User: The target is a DUF1841 domain-containing protein from Myxococcota, possibly just one domain of it: MTIKDYDVANPPSPEDWLAMDEGARIEAVREAHERTRSPTGQNAIAHATIHVIVESRLAEGHTAVVSAYDRFRAAGIDRHTTIHALASVVTRHIMAVLEQQAAFDQDAADRDFETLDPAAFRRKR
The starting nanobody is: QVQLVESGGGLVQAGGSLRLSCTASGRISFVLITAWFRQAPGKERDRVSAINLLDGSTWYHDSVKGRFTISRDNAKNTVYLQMNSLKPEDTAVYYCAAFYFKPSSSGGSYYYWGQGTQVTVSS

Structure prediction before any mutation:
């Protein structure tokens, strides 16, 4: 409901998330990013949009996304890093739509989620 | 629902320039790519250029590289195609298309299309 309720480390329940208006989801994520890091310039809403796509897929139980999420969390990757790793797959496939004259290839994206390696995202931990 | 309105087409002599505009309205938060397509009489509709609205990355068909430039004004929800050094082969109806990425997992993605604007390049 309010933008101050979203916390990437402690997200709302799937039911509460999916009940939010889509615009409200984007604004909530954008505001949370501003509180915790530097603004992304004139495309802060665009960055929040990809984050919202990942959160919404998780809340809906999309198999490949949930499986990758669980794998990252089991490997000890914090939730914020996990969400951004999943977002990187979405971003790569949007770039493929840009580079190719085709729709978003959900099967290819799902394969990339399934093979996404938590070790590549492990840093100071 | 996404609505797209193209403008800026017209008749121009070879070597001339035109700037096309595509203004988006409606539920545009998940429009992630805007593209220009063109269709000449008797030909298939081909993608000419595209812009990723997330990061500003662009794509150009080889036939227009160096002559056409795609750009955006996010505050106006408008994408432009600056067409320079126009050739008779560029004559076509130009269509704006918006790639809408459905935020839920139950859907794929959709293209929304404008009505098109005629560009005619005389020799």
């Amino acid at each position: 409901m309010t933008i101050k309720d979203y916390d990437v480390a402690n997200p709302p329940s799937p039911e509460d998330w999916l009940a939010m208006d889509e615009g409200a989801r984007i604004e909530a994520v954008r505001e949370a990013h501003e509180r915790t890091r530097s603004p992304t310039g004139q495309n802060a809403i665009a960055h929040a949009t990809i984050h919202v796509i990942v959160e919404s897929r998780l809340a809906e139980g999309h198999t490949a996304v949930v499986s990758a999420y669980d794998r990252f969390r089991a490997a000890g990757i914090d939730r914020h890093t996990t969400i951004h790793a999943l977002a990187s797959v979405v971003t790569r496939h949007i770039m493929a739509v840009l580079e190719q004259q085709a729709a978003f290839d959900q099967d290819a994206a799902d394969r990339d989620f399934e093979t996404l390696d938590p070790a590549a995202f492990r840093r100071k931990r | 629902q996404v609505q797209l309105v193209e403008s800026g087409g017209g008749l121009v002599q070879a070597g001339g320039s035109l700037r096309l505009s595509c203004t988006a309205s409606g539920r545009i938060s998940f429009v992630l790519i805007t593209a220009w397509f063109r269709q000449a009489p008797g030909k298939e509709r081909d993608r000419v250029s595209a812009i990723n609205l997330l990061d500003g990355s662009t794509w150009y068909h080889d036939s227009v590289k160096g002559r056409f430039t795609i750009s955006r004004d996010n505050a106006k929800n408008t994408v432009y195609l600056q067409m320079n050094s126009l050739k008779p082969e560029d004559t076509a109806v130009y269509y704006c298309a918006a790639f809408y990425f459905k935020p839920s997992s139950s859907g794929g993605s959709y293209y929304y299309w404008g009505q098109g604007t005629q560009v005619t390049v005389s020799s």
Where do they meet?

Reply: The site is mostly helical. It includes the target's nonpolar I50, I53, I94, V97 and L98, its loop residue F104, and the charged E22, R57 and E60. Numbering is sequential along each chain, not an antibody scheme. All structures and outcomes here are computed, not measured.

User: Taking the best design so far as the template, how does the nanobody mutation L32F change predicted affinity?

Reply: It probably leaves it unchanged, so the template stays. In CDR1, leucine touches the target's I94, and phenylalanine also reaches T49, I50 and I53. The ring seems to fit without adding any advantage.

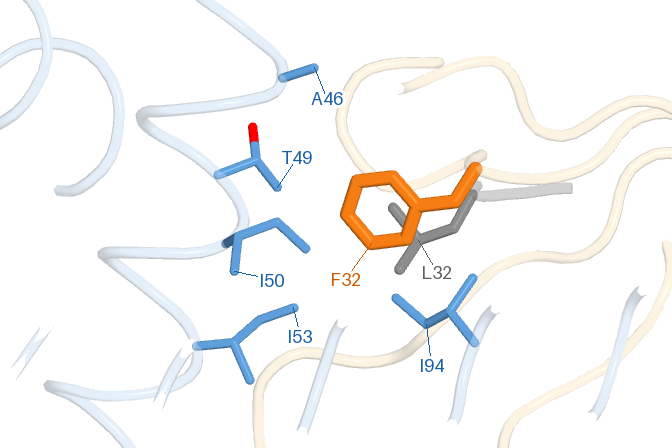
L32F near the target's T49, I50, I53 and I94, with the old side chain gray, the new one orange and target residues blue. Here and below, any dashes link polar atoms that lie close in one sampled model; only those that persist from model to model count as bonds in the text.

User: Explain briefly how F101Q changes binding.

Reply: It is predicted to erode it. This CDR3 ring rests against the target's I53, R57, I94 and F104, whereas glutamine only grazes I53 and F104. A polar amide probably cannot fill this largely greasy space.

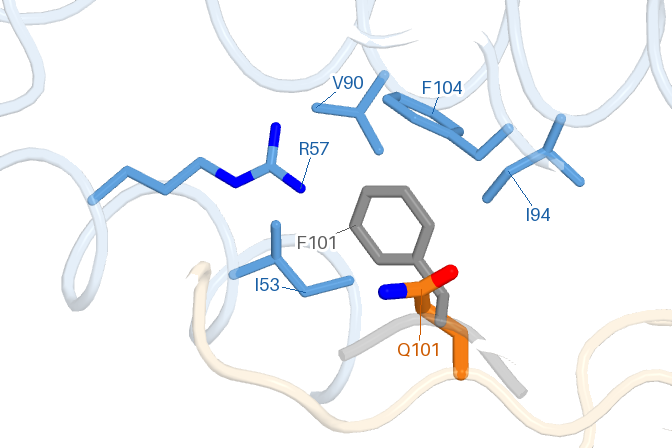
F101Q with the target's I53, R57, I94 and F104.

User: Assume S29T and S105T are introduced. Is binding predicted to drop?

Reply: No, it should stay level, and neither is kept. In CDR1, T29 settles against the target's I26. In CDR3, T105 gives up serine's hydrogen bonds to the target's E60 and its contact with H62. The changes may offset each other, or both may matter little.

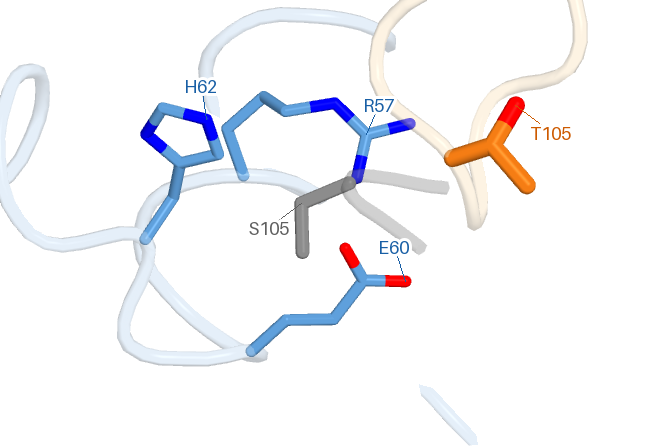
S105T with the target's R57, E60 and H62.

User: How would I33N change the interaction?

Reply: It would likely weaken it. This CDR1 isoleucine lies against the target's I94, V97 and L98. Asparagine keeps only L98, and the binder's W59 loses its own contact there. The patch appears to need a nonpolar partner.

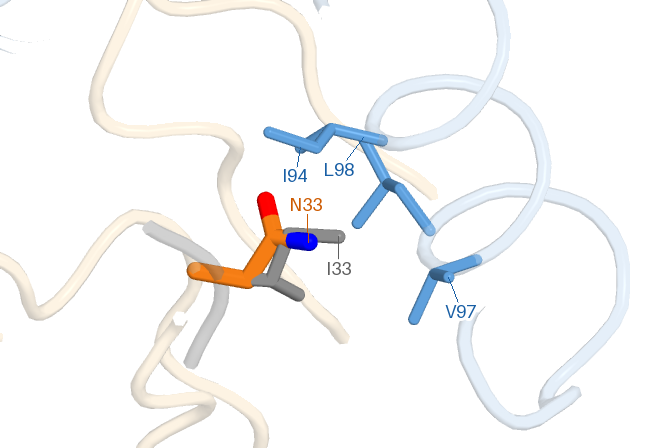
I33N with the target's I94, V97 and L98.

User: What do I33V and L54V together do to affinity?

Reply: They probably lower it. V54, in CDR2, still meets the target's A46 and I50, but V33 loses I94 and V97. That suggests size matters at 33 as well as greasiness, though the two effects aren't separated.

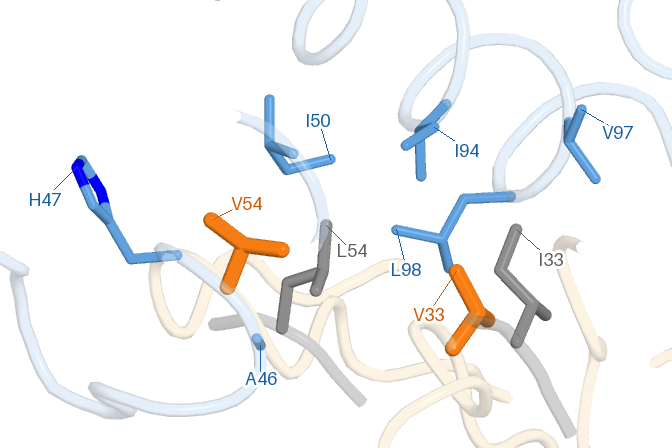
L54V and I33V with the target's A46, I50, I94, V97 and L98.

User: What about W59L with G107Q?

Reply: Predicted binding erodes sharply. In the template, W59 of CDR2 covers the target's L98 and E99 and hydrogen-bonds to the E99 backbone, while G107 of CDR3 skims R57. The mutant has no reliable modelled pose. Losing the broad indole is a plausible cause, but replacing a flexible glycine could also matter.

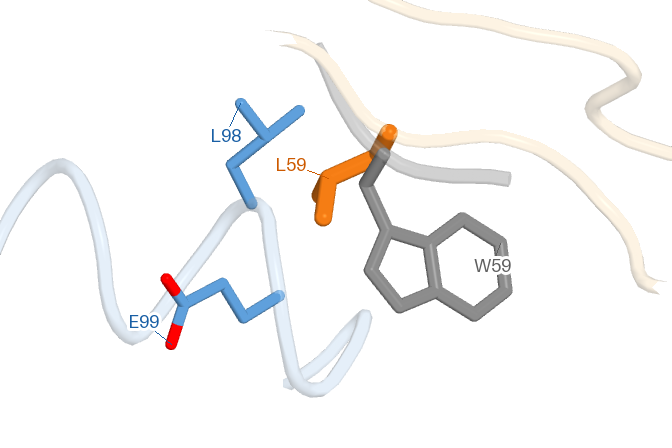
W59L with the target's L98 and E99.

User: Suppose F30L and S105A go in. Is binding predicted to fall?

Reply: No, it's predicted to rise, and this design becomes the template. In CDR1, F30 touches the target's E22, I26, T49, V52 and I53, while leucine keeps just E22 and I53. A105 gives up the hydrogen bonds to E60, and the binder's F101 slips off the target's I94. These losses don't explain the gain, and neither mutation can be credited alone.

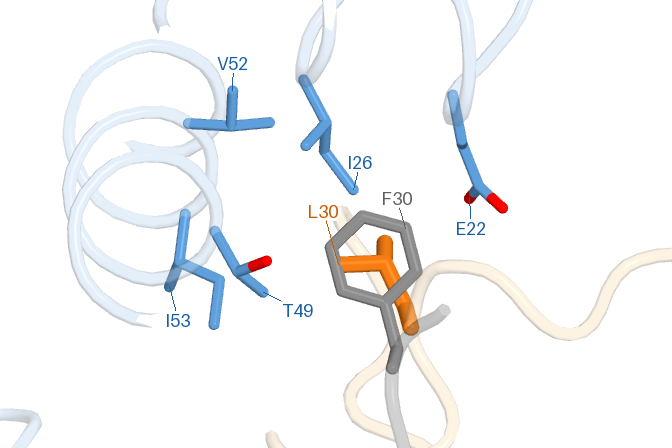
F30L with the target's E22, I26, T49, V52 and I53.

User: How would F99Y alter the interaction?

Reply: It would likely weaken it greatly. In CDR3, F99 nestles against the target's V97 and F104. Tyrosine keeps V97 but trades the F104 packing for a hydrogen bond to its backbone. The binder's P103 also loses its backbone bond to the target's R57, so accommodating the hydroxyl may shift the loop.

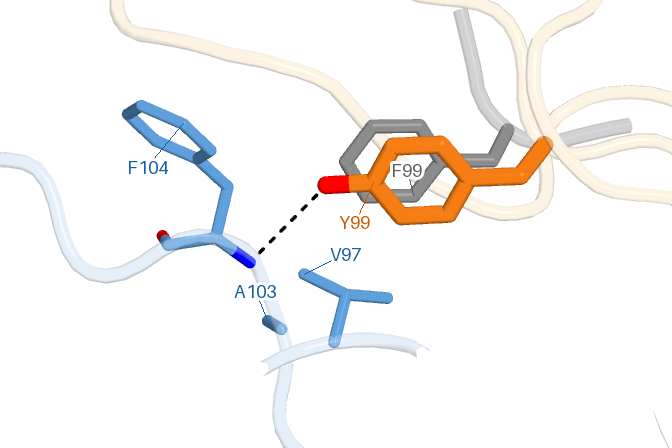
F99Y with the target's V97, A103 and F104.

User: How does P103S change affinity?

Reply: It probably raises it, and the template now carries F30L, S105A and P103S. Serine keeps this CDR3 position's backbone hydrogen bond to the target's R57 and adds a bond to E60, which proline's side chain cannot make. The binder's F101 also regains the target's I94. A small polar residue seems well suited to this charged edge.

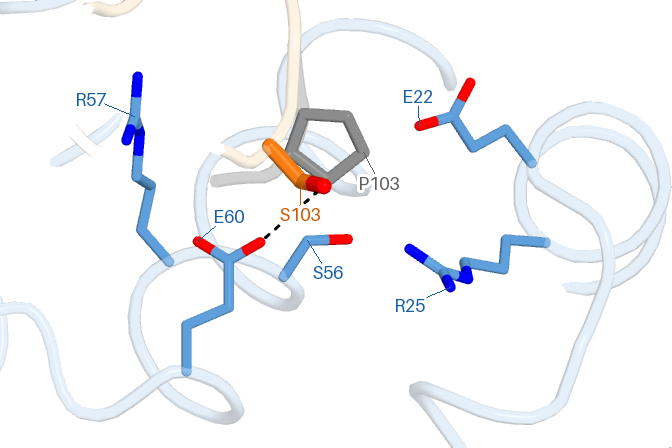
P103S with the target's E22, R57 and E60.

User: Briefly, how do L30Y and F99Y change binding?

Reply: They are predicted to erode it severely. Y30 adds contacts with the target's I26 and T49, while Y99 again swaps F104 packing for a backbone bond. The binder's S103 switches from the target's E60 to E22. F99Y alone was already costly, so this says little about Y30.

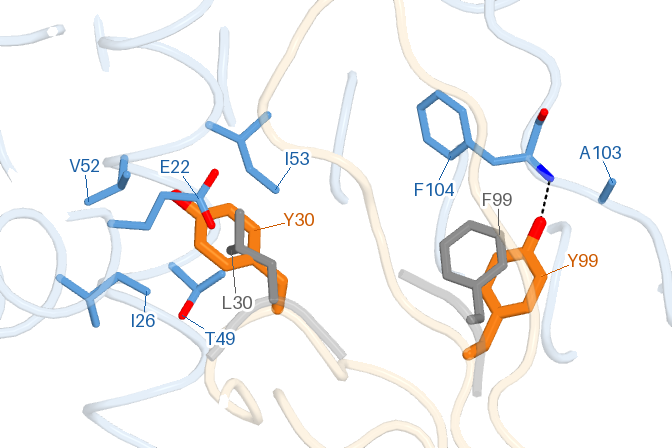
L30Y and F99Y with the target's E22, I26, T49, I53 and F104.

User: Assume D55H and S103R are introduced. Is binding predicted to drop?

Reply: Yes, steeply. Position 55, in CDR2, only brushes the target either way. R103 forms a salt bridge with the target's E60 but sits near the likewise positive R57. The binder's R27 also loses its salt bridge to E22, and F101 loses I94. Repulsion and bulk may be responsible, though D55H could contribute.

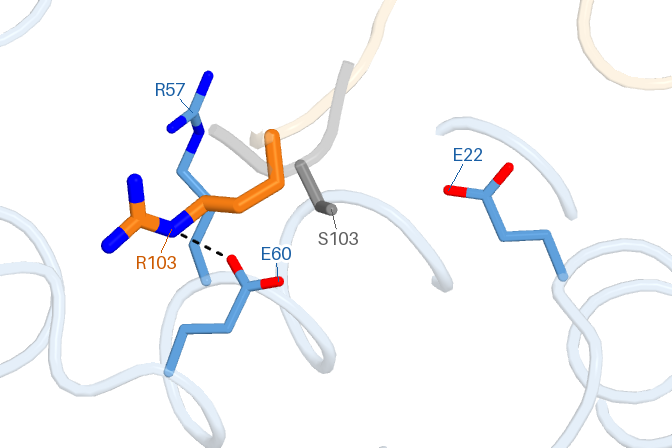
S103R with the target's E22, R57 and E60.

User: How would S29G affect the interaction?

Reply: It would probably weaken it. Serine lightly touches the target's G23, I26 and T49, and glycine gains a backbone hydrogen bond to T49. The contacts don't account for the decline, although glycine may make CDR1 too flexible.

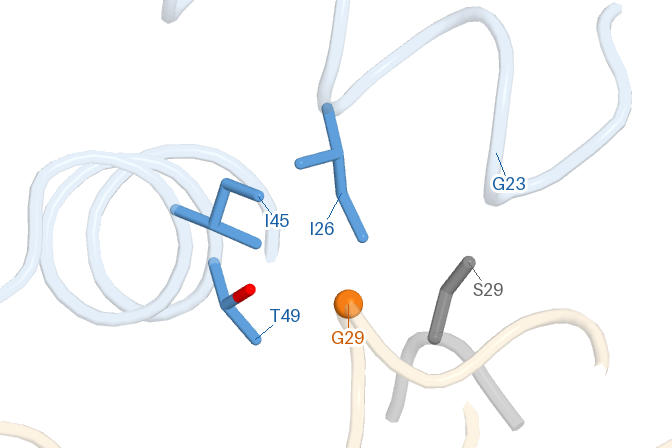
S29G with the target's G23, I26 and T49.

User: How do S104Q and G108D change affinity?

Reply: They probably lower it. Both sit in CDR3. Q104 leans on the target's E60 but loses serine's backbone bond to R57, and D108 loses glycine's backbone pairing with the target's F104. The binder's S103 also trades E60 for E22. Either larger residue could be distorting the loop.

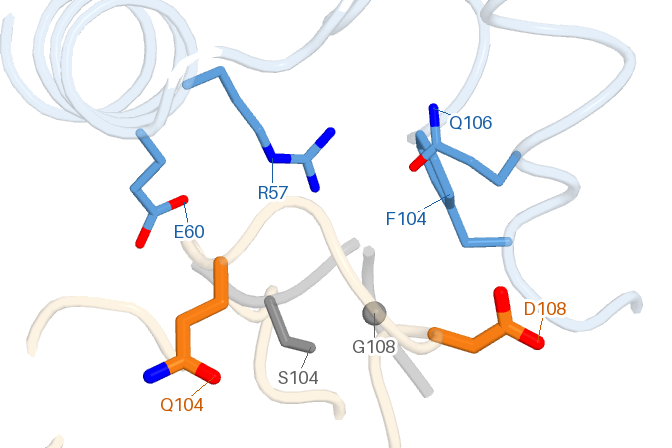
S104Q and G108D with the target's R57, E60 and F104.

User: Explain briefly what F99Y alone does on the current template.

Reply: It erodes predicted binding heavily. Tyrosine again bonds to the backbone of the target's F104 instead of resting against that residue. The binder's S103 loses its bonds to R57 and E60, and L30 leaves I53. The new hydrogen bond apparently comes at the expense of the surrounding fit.

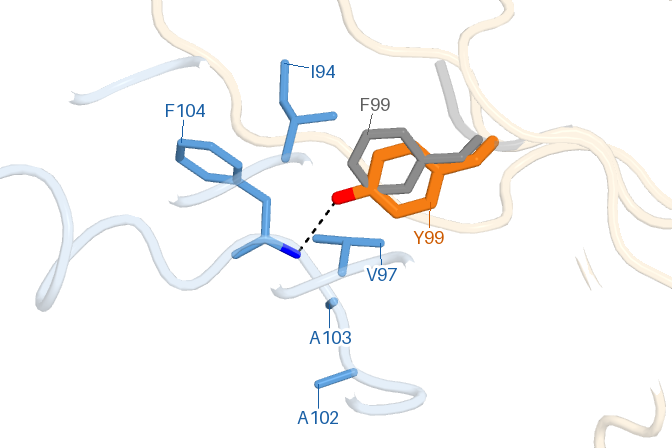
F99Y with the target's I94, V97 and F104.

User: Suppose L30N and Y110K are made. Is binding predicted to fall?

Reply: Yes, by a lot. N30 hydrogen-bonds to the target's E22 but abandons I53, and the binder's W59 and S103 lose their bonds to E99 and R57. Position 110, in CDR3, has no lasting target contact either way. Lost nonpolar contact may hurt, but so might an indirect effect of K110 on the loop.

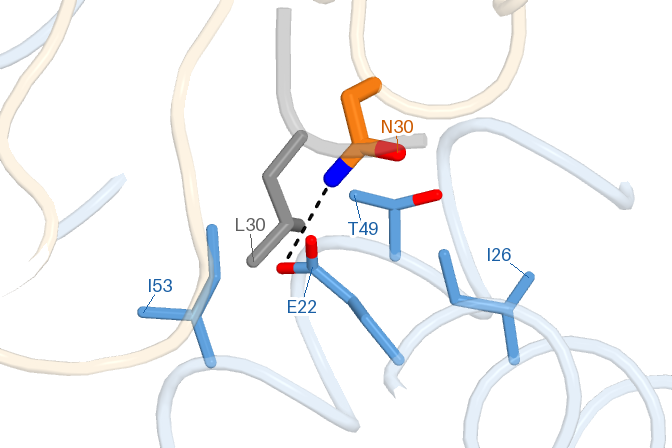
L30N with the target's E22, I26, T49 and I53.

User: How would S29G with S106N change the interaction?

Reply: It would likely weaken it. G29 again bonds to the target's T49, and N106 in CDR3 turns a glancing touch on the target's Q106 into firmer contact. S29G alone also lowers predicted binding, and N106 does not rescue it.

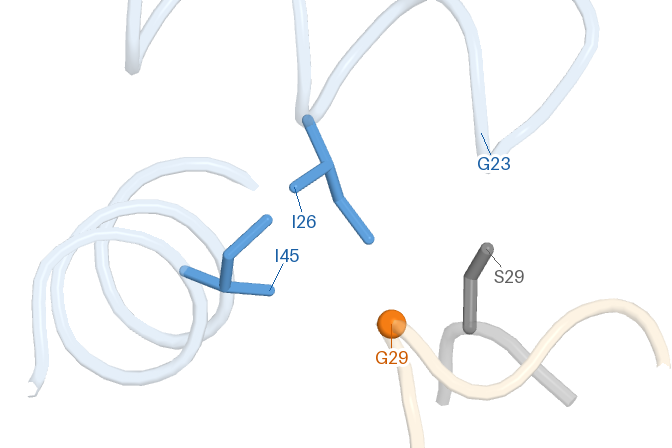
S29G with the target's G23, I26 and I45.

User: Which design is best overall?

Reply: The one carrying F30L, P103S and S105A. It is predicted to bind far better than the start, with moderate confidence in the modelled interface.
Its sequence is: QVQLVESGGGLVQAGGSLRLSCTASGRISLVLITAWFRQAPGKERDRVSAINLLDGSTWYHDSVKGRFTISRDNAKNTVYLQMNSLKPEDTAVYYCAAFYFKSSASGGSYYYWGQGTQVTVSS

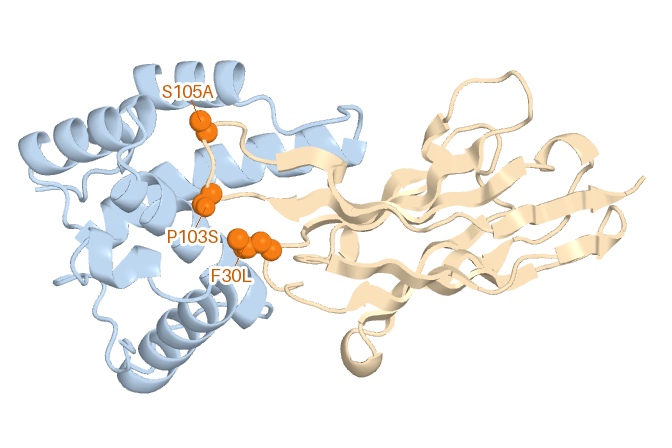
The final complex, with the target pale blue, the binder pale orange and the side chains that differ from the start as orange spheres.

User: What does this target want from a binder?

Reply: The predictions favor nonpolar cover for the target's I53, I94, V97, L98 and F104, supplied by the binder's I33, F99 and F101. With less certainty, since they changed only in pairs, they favor W59 over the target's L98 and E99, and leucine at 30 against I53. Binder position 32 accepts leucine or phenylalanine.

Along the target's R57, E60 and F104, they favor a small-residue CDR3 stretch: serine at 103 to reach E60, and probably S104 and G108 for their backbone bonds. They disfavor tyrosine at 99, polar amides at 33 and 101, glycine at 29 and possibly arginine at 103. An added hydrogen bond or salt bridge is no guarantee of better predicted binding, especially when neighboring contacts are lost.